The target was a colicin D immunity protein domain-containing protein from Steroidobacter agaridevorans: MCGDDLKELLESMRGFVDGRLPAEEFADRYQVLWKRLRDSRSMESLNPYLQRAIDVVFTAIDDADSPIHGRSLNSCEAQLRHDVSVVLSVIDGVEPDQSRM

The starting design was a 68-residue minibinder: SMTLEEAKELFRKIAEELVKKIPKEEFSLESHRVLMKLIKEISKKYGVPEEELLMVQLQVVDEYEKQR

Predicted complex (target, then binder):
């Protein structure tokens, strides 16, 4: 269960960075998946740096969708895409066992 | 001419001081908000990759979480 939500969450990040997933759809999907992972009792068994990296993306989405500061997902999309791409690069570096499959 | 390792150490020292000031109840998300802003400032000023600084950020946040 937790592993499937993580894969979907990572795939949504990749889809957004690659331009296959619009910013609003990415944000909505990410927030749902993130909340399910947070509520998972298995969450703490994941690589702790991966857990922290996932939190960074959630924070970036929240900051980009801040109407009180005149920001929207559309107006911040390029910066958000850059930030997500940076996080993905780091995630690839902290998962040393990804190639064992 | 600051090296990558010197820039990472500068970021780490400042990050460690900043996270100490964040209330315990807000730490999980607020630490990332504060440090992502610092990453962009240091990366822009010294020309170091944000990825390198973000890796340091994850280490600092994880270490502080485990000490509480």
């Amino acid at each position: 269960m937790c592993g499937d939500d993580l894969k979907e969450l990572l795939e949504s990040m990749r889809g957004f960075v690659d331009g296959r997933l619009p910013a609003e759809e990415f944000a909505d999907r990410y927030q749902v998946l993130w909340k399910r992972l947070r509520d998972s009792r298995s969450m703490e068994s994941l690589n702790p740096y991966l857990q922290r990296a996932i939190d960074v993306v959630f924070t970036a989405i929240d900051d980009a969708d801040s109407p009180i500061h005149g920001r929207s997902l559309n107006s911040c999309e390029a910066q958000l895409r850059h930030d997500v791409s940076v996080v993905l690069s780091v995630i690839d570096g902290v998962e040393p066992d990804q190639s064992r499959m | 001419s600051m090296t990558l390792e010197e820039a990472k150490e500068l970021f780490r020292k400042i990050a460690e001081e900043l996270v100490k000031k964040i209330p315990k109840e807000e730490f999980s998300l607020e630490s990332h908000r504060v440090l992502m802003k610092l990453i962009k400032e240091i990366s822009k000023k010294y020309g170091v990759p944000e990825e390198e600084l973000l890796m340091v950020q994850l280490q600092v946040v994880d270490e502080y979480e485990k000490q509480r």

The site lay on the target's helices. It had a largely hydrophobic stretch, including Y49, V56, V86, V90 and V94, along with the charged residues R52, D55, D62, D63 and D83. The binder's helix 2 covered target D55, V56 and F58 and paired with target D62, D63 and D83, while its helix 3 ran from target H82 across the valines to Y49 and R52.

Every structure and outcome here was computed rather than measured. Mutations were always in the binder, and each trial was built on and compared with the best design so far, the reference.

With E9->K, S28->A, M36->F and R68->L introduced in the first trial, predicted affinity rose, and this became the reference. Only position 36, in helix 2, had steady contacts of its own: phenylalanine lay against target V56 and D83, as methionine had. Elsewhere, binder L29 reached target T59, and binder E65 formed a salt bridge with target R52. The rigid ring may have filled its space better, but no single mutation could take the credit.

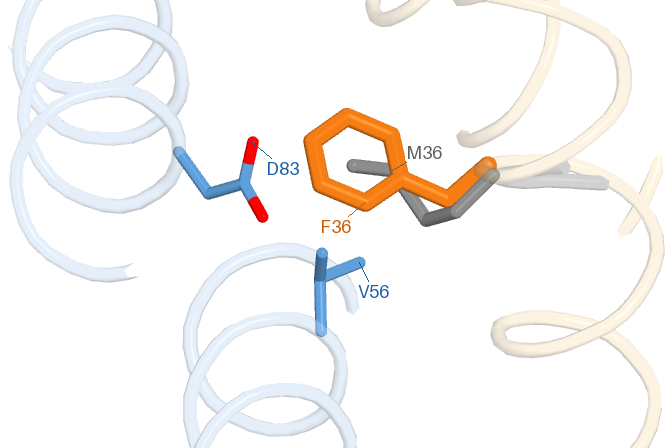
M36->F beside target V56 and D83, with the old side chain in gray, the new one in orange and target residues in blue. These views use one predicted model apiece and draw its polar contacts as dashes; the text goes by what most predictions agree on, which may be fewer bonds.

The variant with H32->S and E65->K was predicted to bind more strongly, and it took over as the reference. In helix 2, serine kept histidine's contacts with target D55 and V56 but no longer touched R52. In helix 3, lysine replaced the salt bridge to target R52 with a like charge. That looked unfavorable, suggesting that the gain came from the smaller residue at 32.

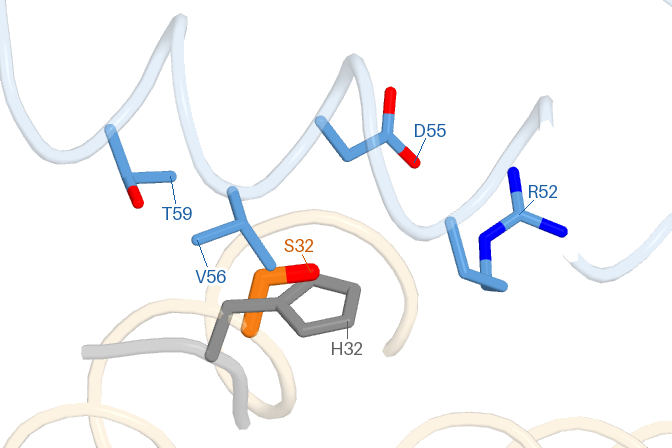
H32->S with target R52, D55, V56 and T59.

The third trial brought R33->V, F36->Y, E51->L and L54->I. The modelled grip loosened sharply, and the variant was dropped. Binder R33 had paired with target D62 and D63, F36 had covered target V56, and E51 and L54 had rested on the target's valines. The variant could not be placed reliably, so the cause stayed unclear.

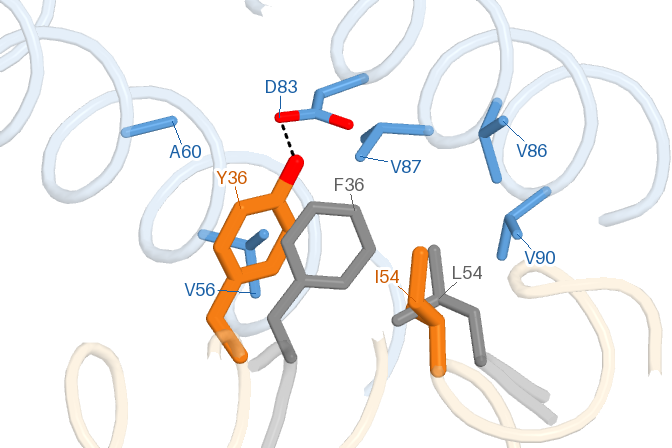
F36->Y and L54->I with target V56, D83, V86, V87 and V90.

After K65->E, the binder was predicted to bind more tightly, giving a new reference. Glutamate restored the salt bridge to target R52, presumably turning repulsion into attraction. This design differed from the first trial's only by H32->S, so the serine had also helped in its own right, perhaps by relieving crowding.

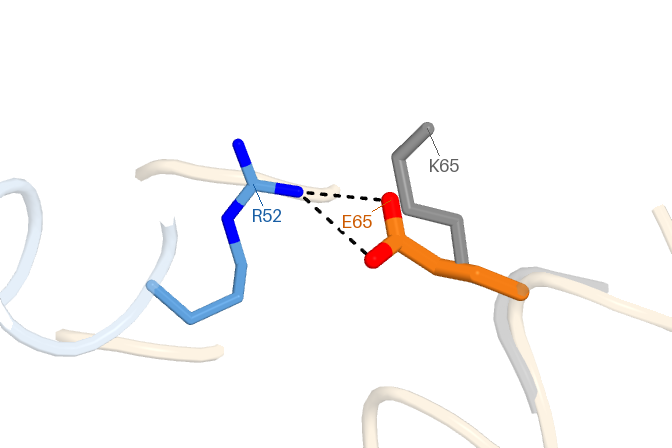
K65->E beside target R52.

With E50->D and D62->R, both in helix 3, predicted affinity held about steady, and the reference stayed. Aspartate kept the hydrogen bond to target H82 and the contact with V86, while no longer sitting near the like charge of D83. Arginine still lay on target Y49 and added P48. Nearby contacts came and went, with no apparent net benefit.

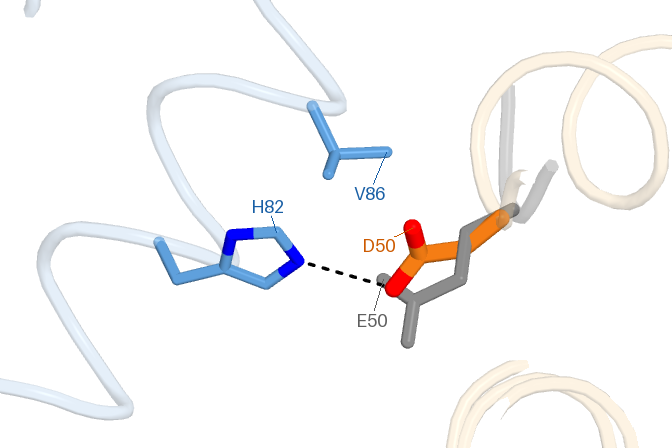
E50->D with target H82 and V86.

The R33->D variant lost a great deal of predicted strength and was set aside. Arginine had lain against target T59 and D63 and formed salt bridges with D62 and D63. Aspartate made no lasting contact, and the binder shifted position. Such a short side chain, which also suits helices poorly, may have been unable to support this part of the interface.

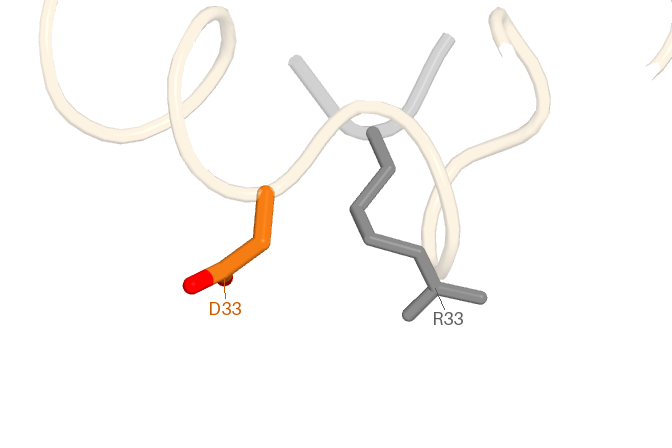
R33->D, with the old binder laid onto the new pose and no target residue close enough to draw.

Next came A28->Y, L29->H, L58->D and Q59->V. The computed hold on the target became far weaker, and none was kept. Binder A28 had touched target R52, and Q59 had only grazed target Y49. Binder L29 had nestled against target W34, D55, F58 and T59, and L58 against target Y49, R52 and A53. No dependable complex emerged. Making both leucines polar was a plausible cause, though unproven.

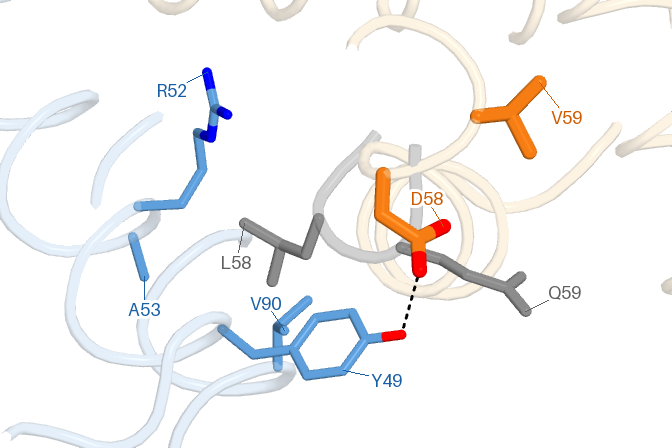
L58->D and Q59->V with target Y49, R52, A53 and V90.

After L58->I alone, the binder was expected to bind far more loosely, so leucine stayed. Isoleucine still touched target Y49 and R52 but missed A53. The two residues are equally large and similarly hydrophobic, which pointed to shape: isoleucine branches next to the backbone and may have fitted badly on helix 3.

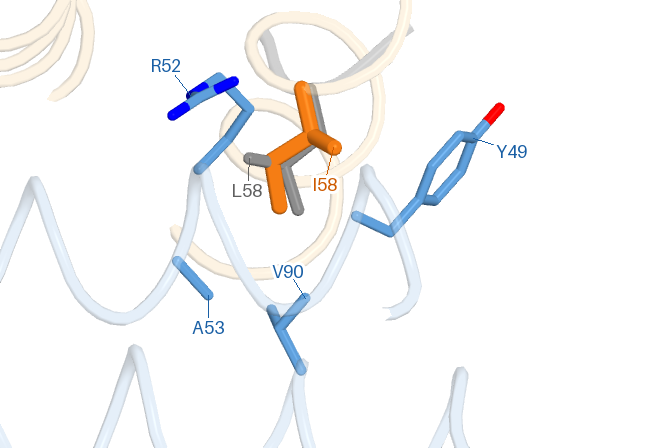
L58->I with target Y49, R52, A53 and V90.

With L58->A, predicted affinity fell, and the reference was unchanged. Alanine also kept target Y49 and R52 without A53. Binder Q59 gained a hydrogen bond to target Y49, but binder E50 and M55 lost contact with target V86 and V90, respectively. The penalty was milder than isoleucine's, suggesting that a gap here cost less than an awkward shape.

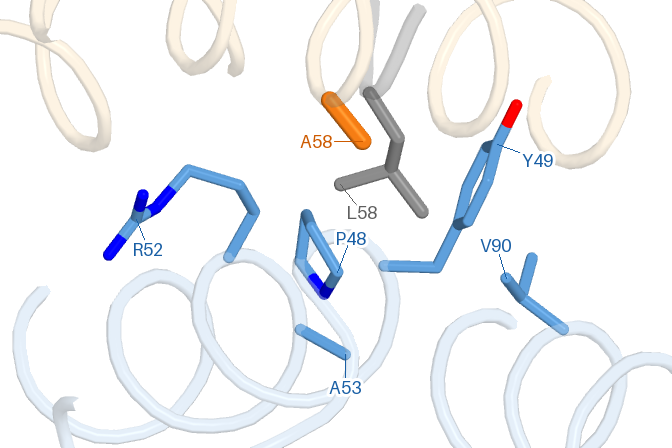
L58->A with target P48, Y49, R52, A53 and V90.

The variant carrying L29->R and M55->F made a weaker predicted interaction and was not retained. Arginine traded leucine's broad packing around target W34 and F58 for a salt bridge to target D62. Phenylalanine, in helix 3, kept target Y49 and V94 but lost V90. The new ion pair apparently did not repay the lost packing, though either mutation could have been responsible.

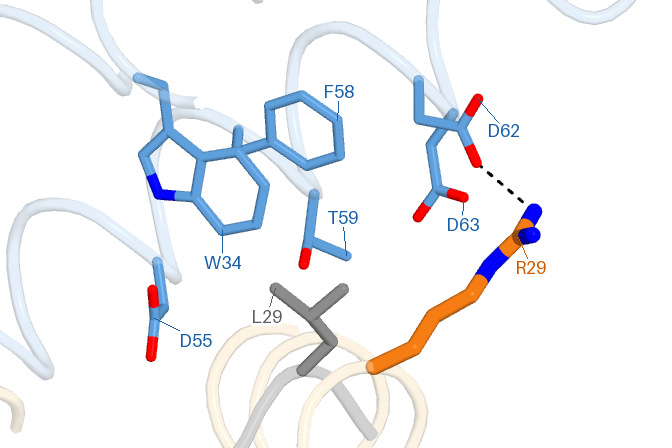
L29->R with target W34, D55, F58, T59, D62 and D63.

The binder was then altered by R33->E. Its modelled grip stayed much as it was, and so did the reference. Glutamate gave up the salt bridges and sat near the like charge of target D63, yet still rested on T59. Since aspartate had fared so much worse with the same charge, reach or helix preference seemed more important here than charge.

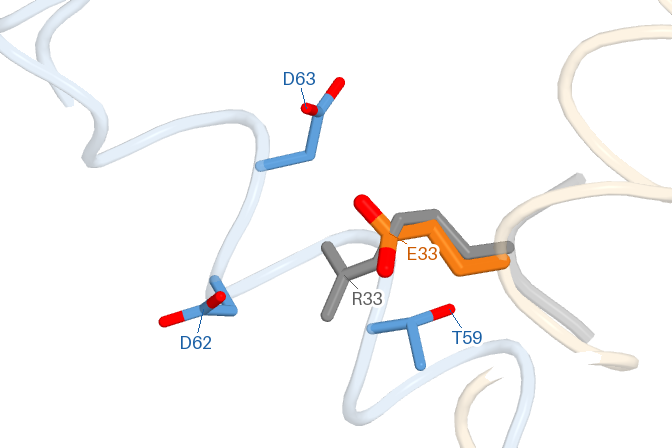
R33->E with target T59, D62 and D63.

After R33->L and K37->Y, the binder was predicted to bind about as before, and neither was carried forward. Leucine lay against target T59 and D63 without any salt bridge. One turn along helix 2, tyrosine replaced lysine's salt bridge to target D63 with packing and a hydrogen bond. Neutral side chains seemed able to serve this acidic patch too.

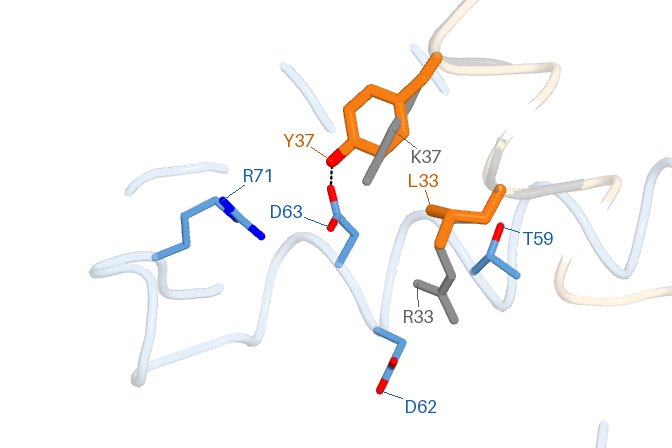
R33->L and K37->Y with target T59, D62, D63 and R71.

With S32->L, E50->T, Q57->W and D62->V, predicted affinity dropped steeply, and all were discarded. Leucine touched target D55 and V56 as serine had, while threonine lost the hydrogen bond to target H82. Tryptophan made no steady contact where glutamine had brushed target V56, and valine lay on target P48 and Y49. Binder E51 and M55 also came away from target V90. Bulk at 32 or the missing hydrogen bond might have contributed.

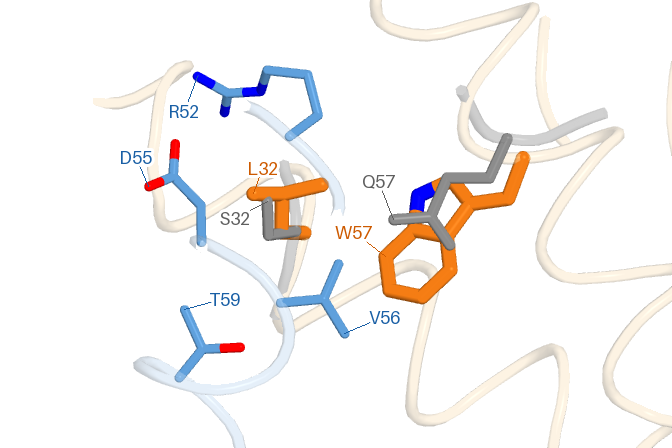
S32->L and Q57->W with target R52, D55, V56 and T59.

The variant combining A28->G, E50->D, E51->N and L58->I was predicted to bind much more weakly, leaving the reference in place. Glycine lost target R52 and scarcely reached D55, and asparagine only skimmed target V86, S89 and V90. Aspartate held on to target H82. Isoleucine, already costly alone, was the natural suspect. This time it did touch target A53, so that contact by itself did not ensure a good result.

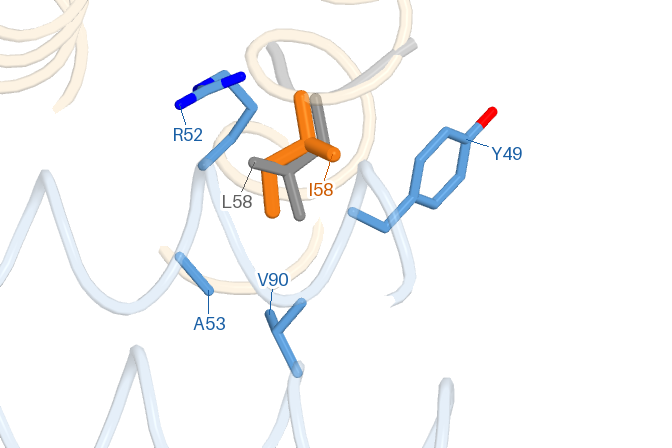
L58->I with target Y49, R52, A53 and V90.

Then came R33->E, F36->Y, E51->M and V61->I. The computed grip slackened greatly, and the variant was rejected. With no trustworthy placement, the fate of the old contacts, including binder E51 on target V86 and V90 and binder V61 on target R52, was unknown. R33->E had been tolerated alone, which cast suspicion on the others. As in the third trial, tyrosine at 36 and a hydrophobic residue at 51 appeared together, so they could not be told apart.

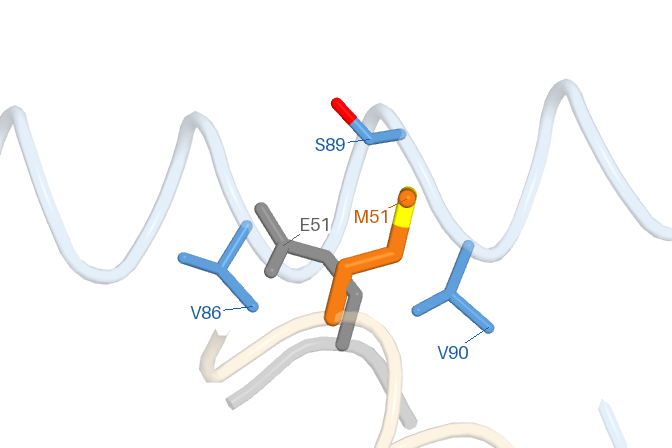
E51->M with target V86, S89 and V90.

After R33->D and L54->K, the binder was expected to bind far more loosely, and the reference stood. Again there was no convincing complex. Binder L54 had sat on target V87 and V90, an inhospitable place for a charge, but R33->D had been very damaging alone, so lysine's share was uncertain.

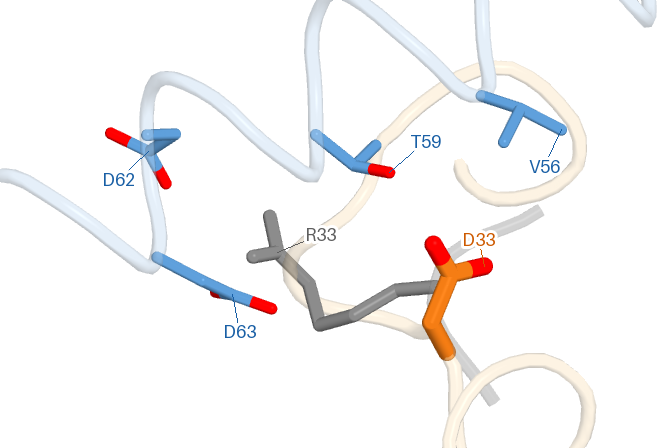
R33->D, with the variant laid onto the earlier design's pose, near target V56, T59, D62 and D63.

The best design overall came from the fourth trial and carried E9->K, S28->A, H32->S, M36->F and R68->L. It had a confidently modelled interface and was predicted to bind far better than the start: SMTLEEAKKLFRKIAEELVKKIPKEEFALESSRVLFKLIKEISKKYGVPEEELLMVQLQVVDEYEKQL

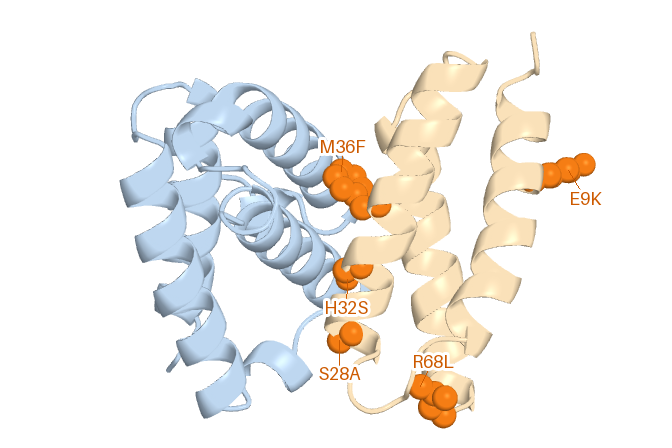
The final complex, with the target in pale blue, the binder in pale orange and the side chains that differ from the start as orange spheres.

So what did the predictions favor against this target? The clearest preferences in the binder were leucine at 58 against target Y49, R52 and A53, a small serine at 32 over target D55 and V56, and glutamate at 65 facing target R52. Hydrophobic residues carried much of the remaining interface: L29 near target W34 and F58, F36 on target V56, and L54 and M55 on the target's valines. Those were never changed alone, so the case for each was less direct.

At binder position 33, the predictions accepted arginine, glutamate or, alongside Y37, leucine, all of which reached target T59. Either acid at 50 kept the hydrogen bond to target H82. The predictions argued against aspartate at 33, isoleucine or alanine at 58 and lysine at 65, and, more tentatively, against putting polar or charged residues in place of the interface leucines.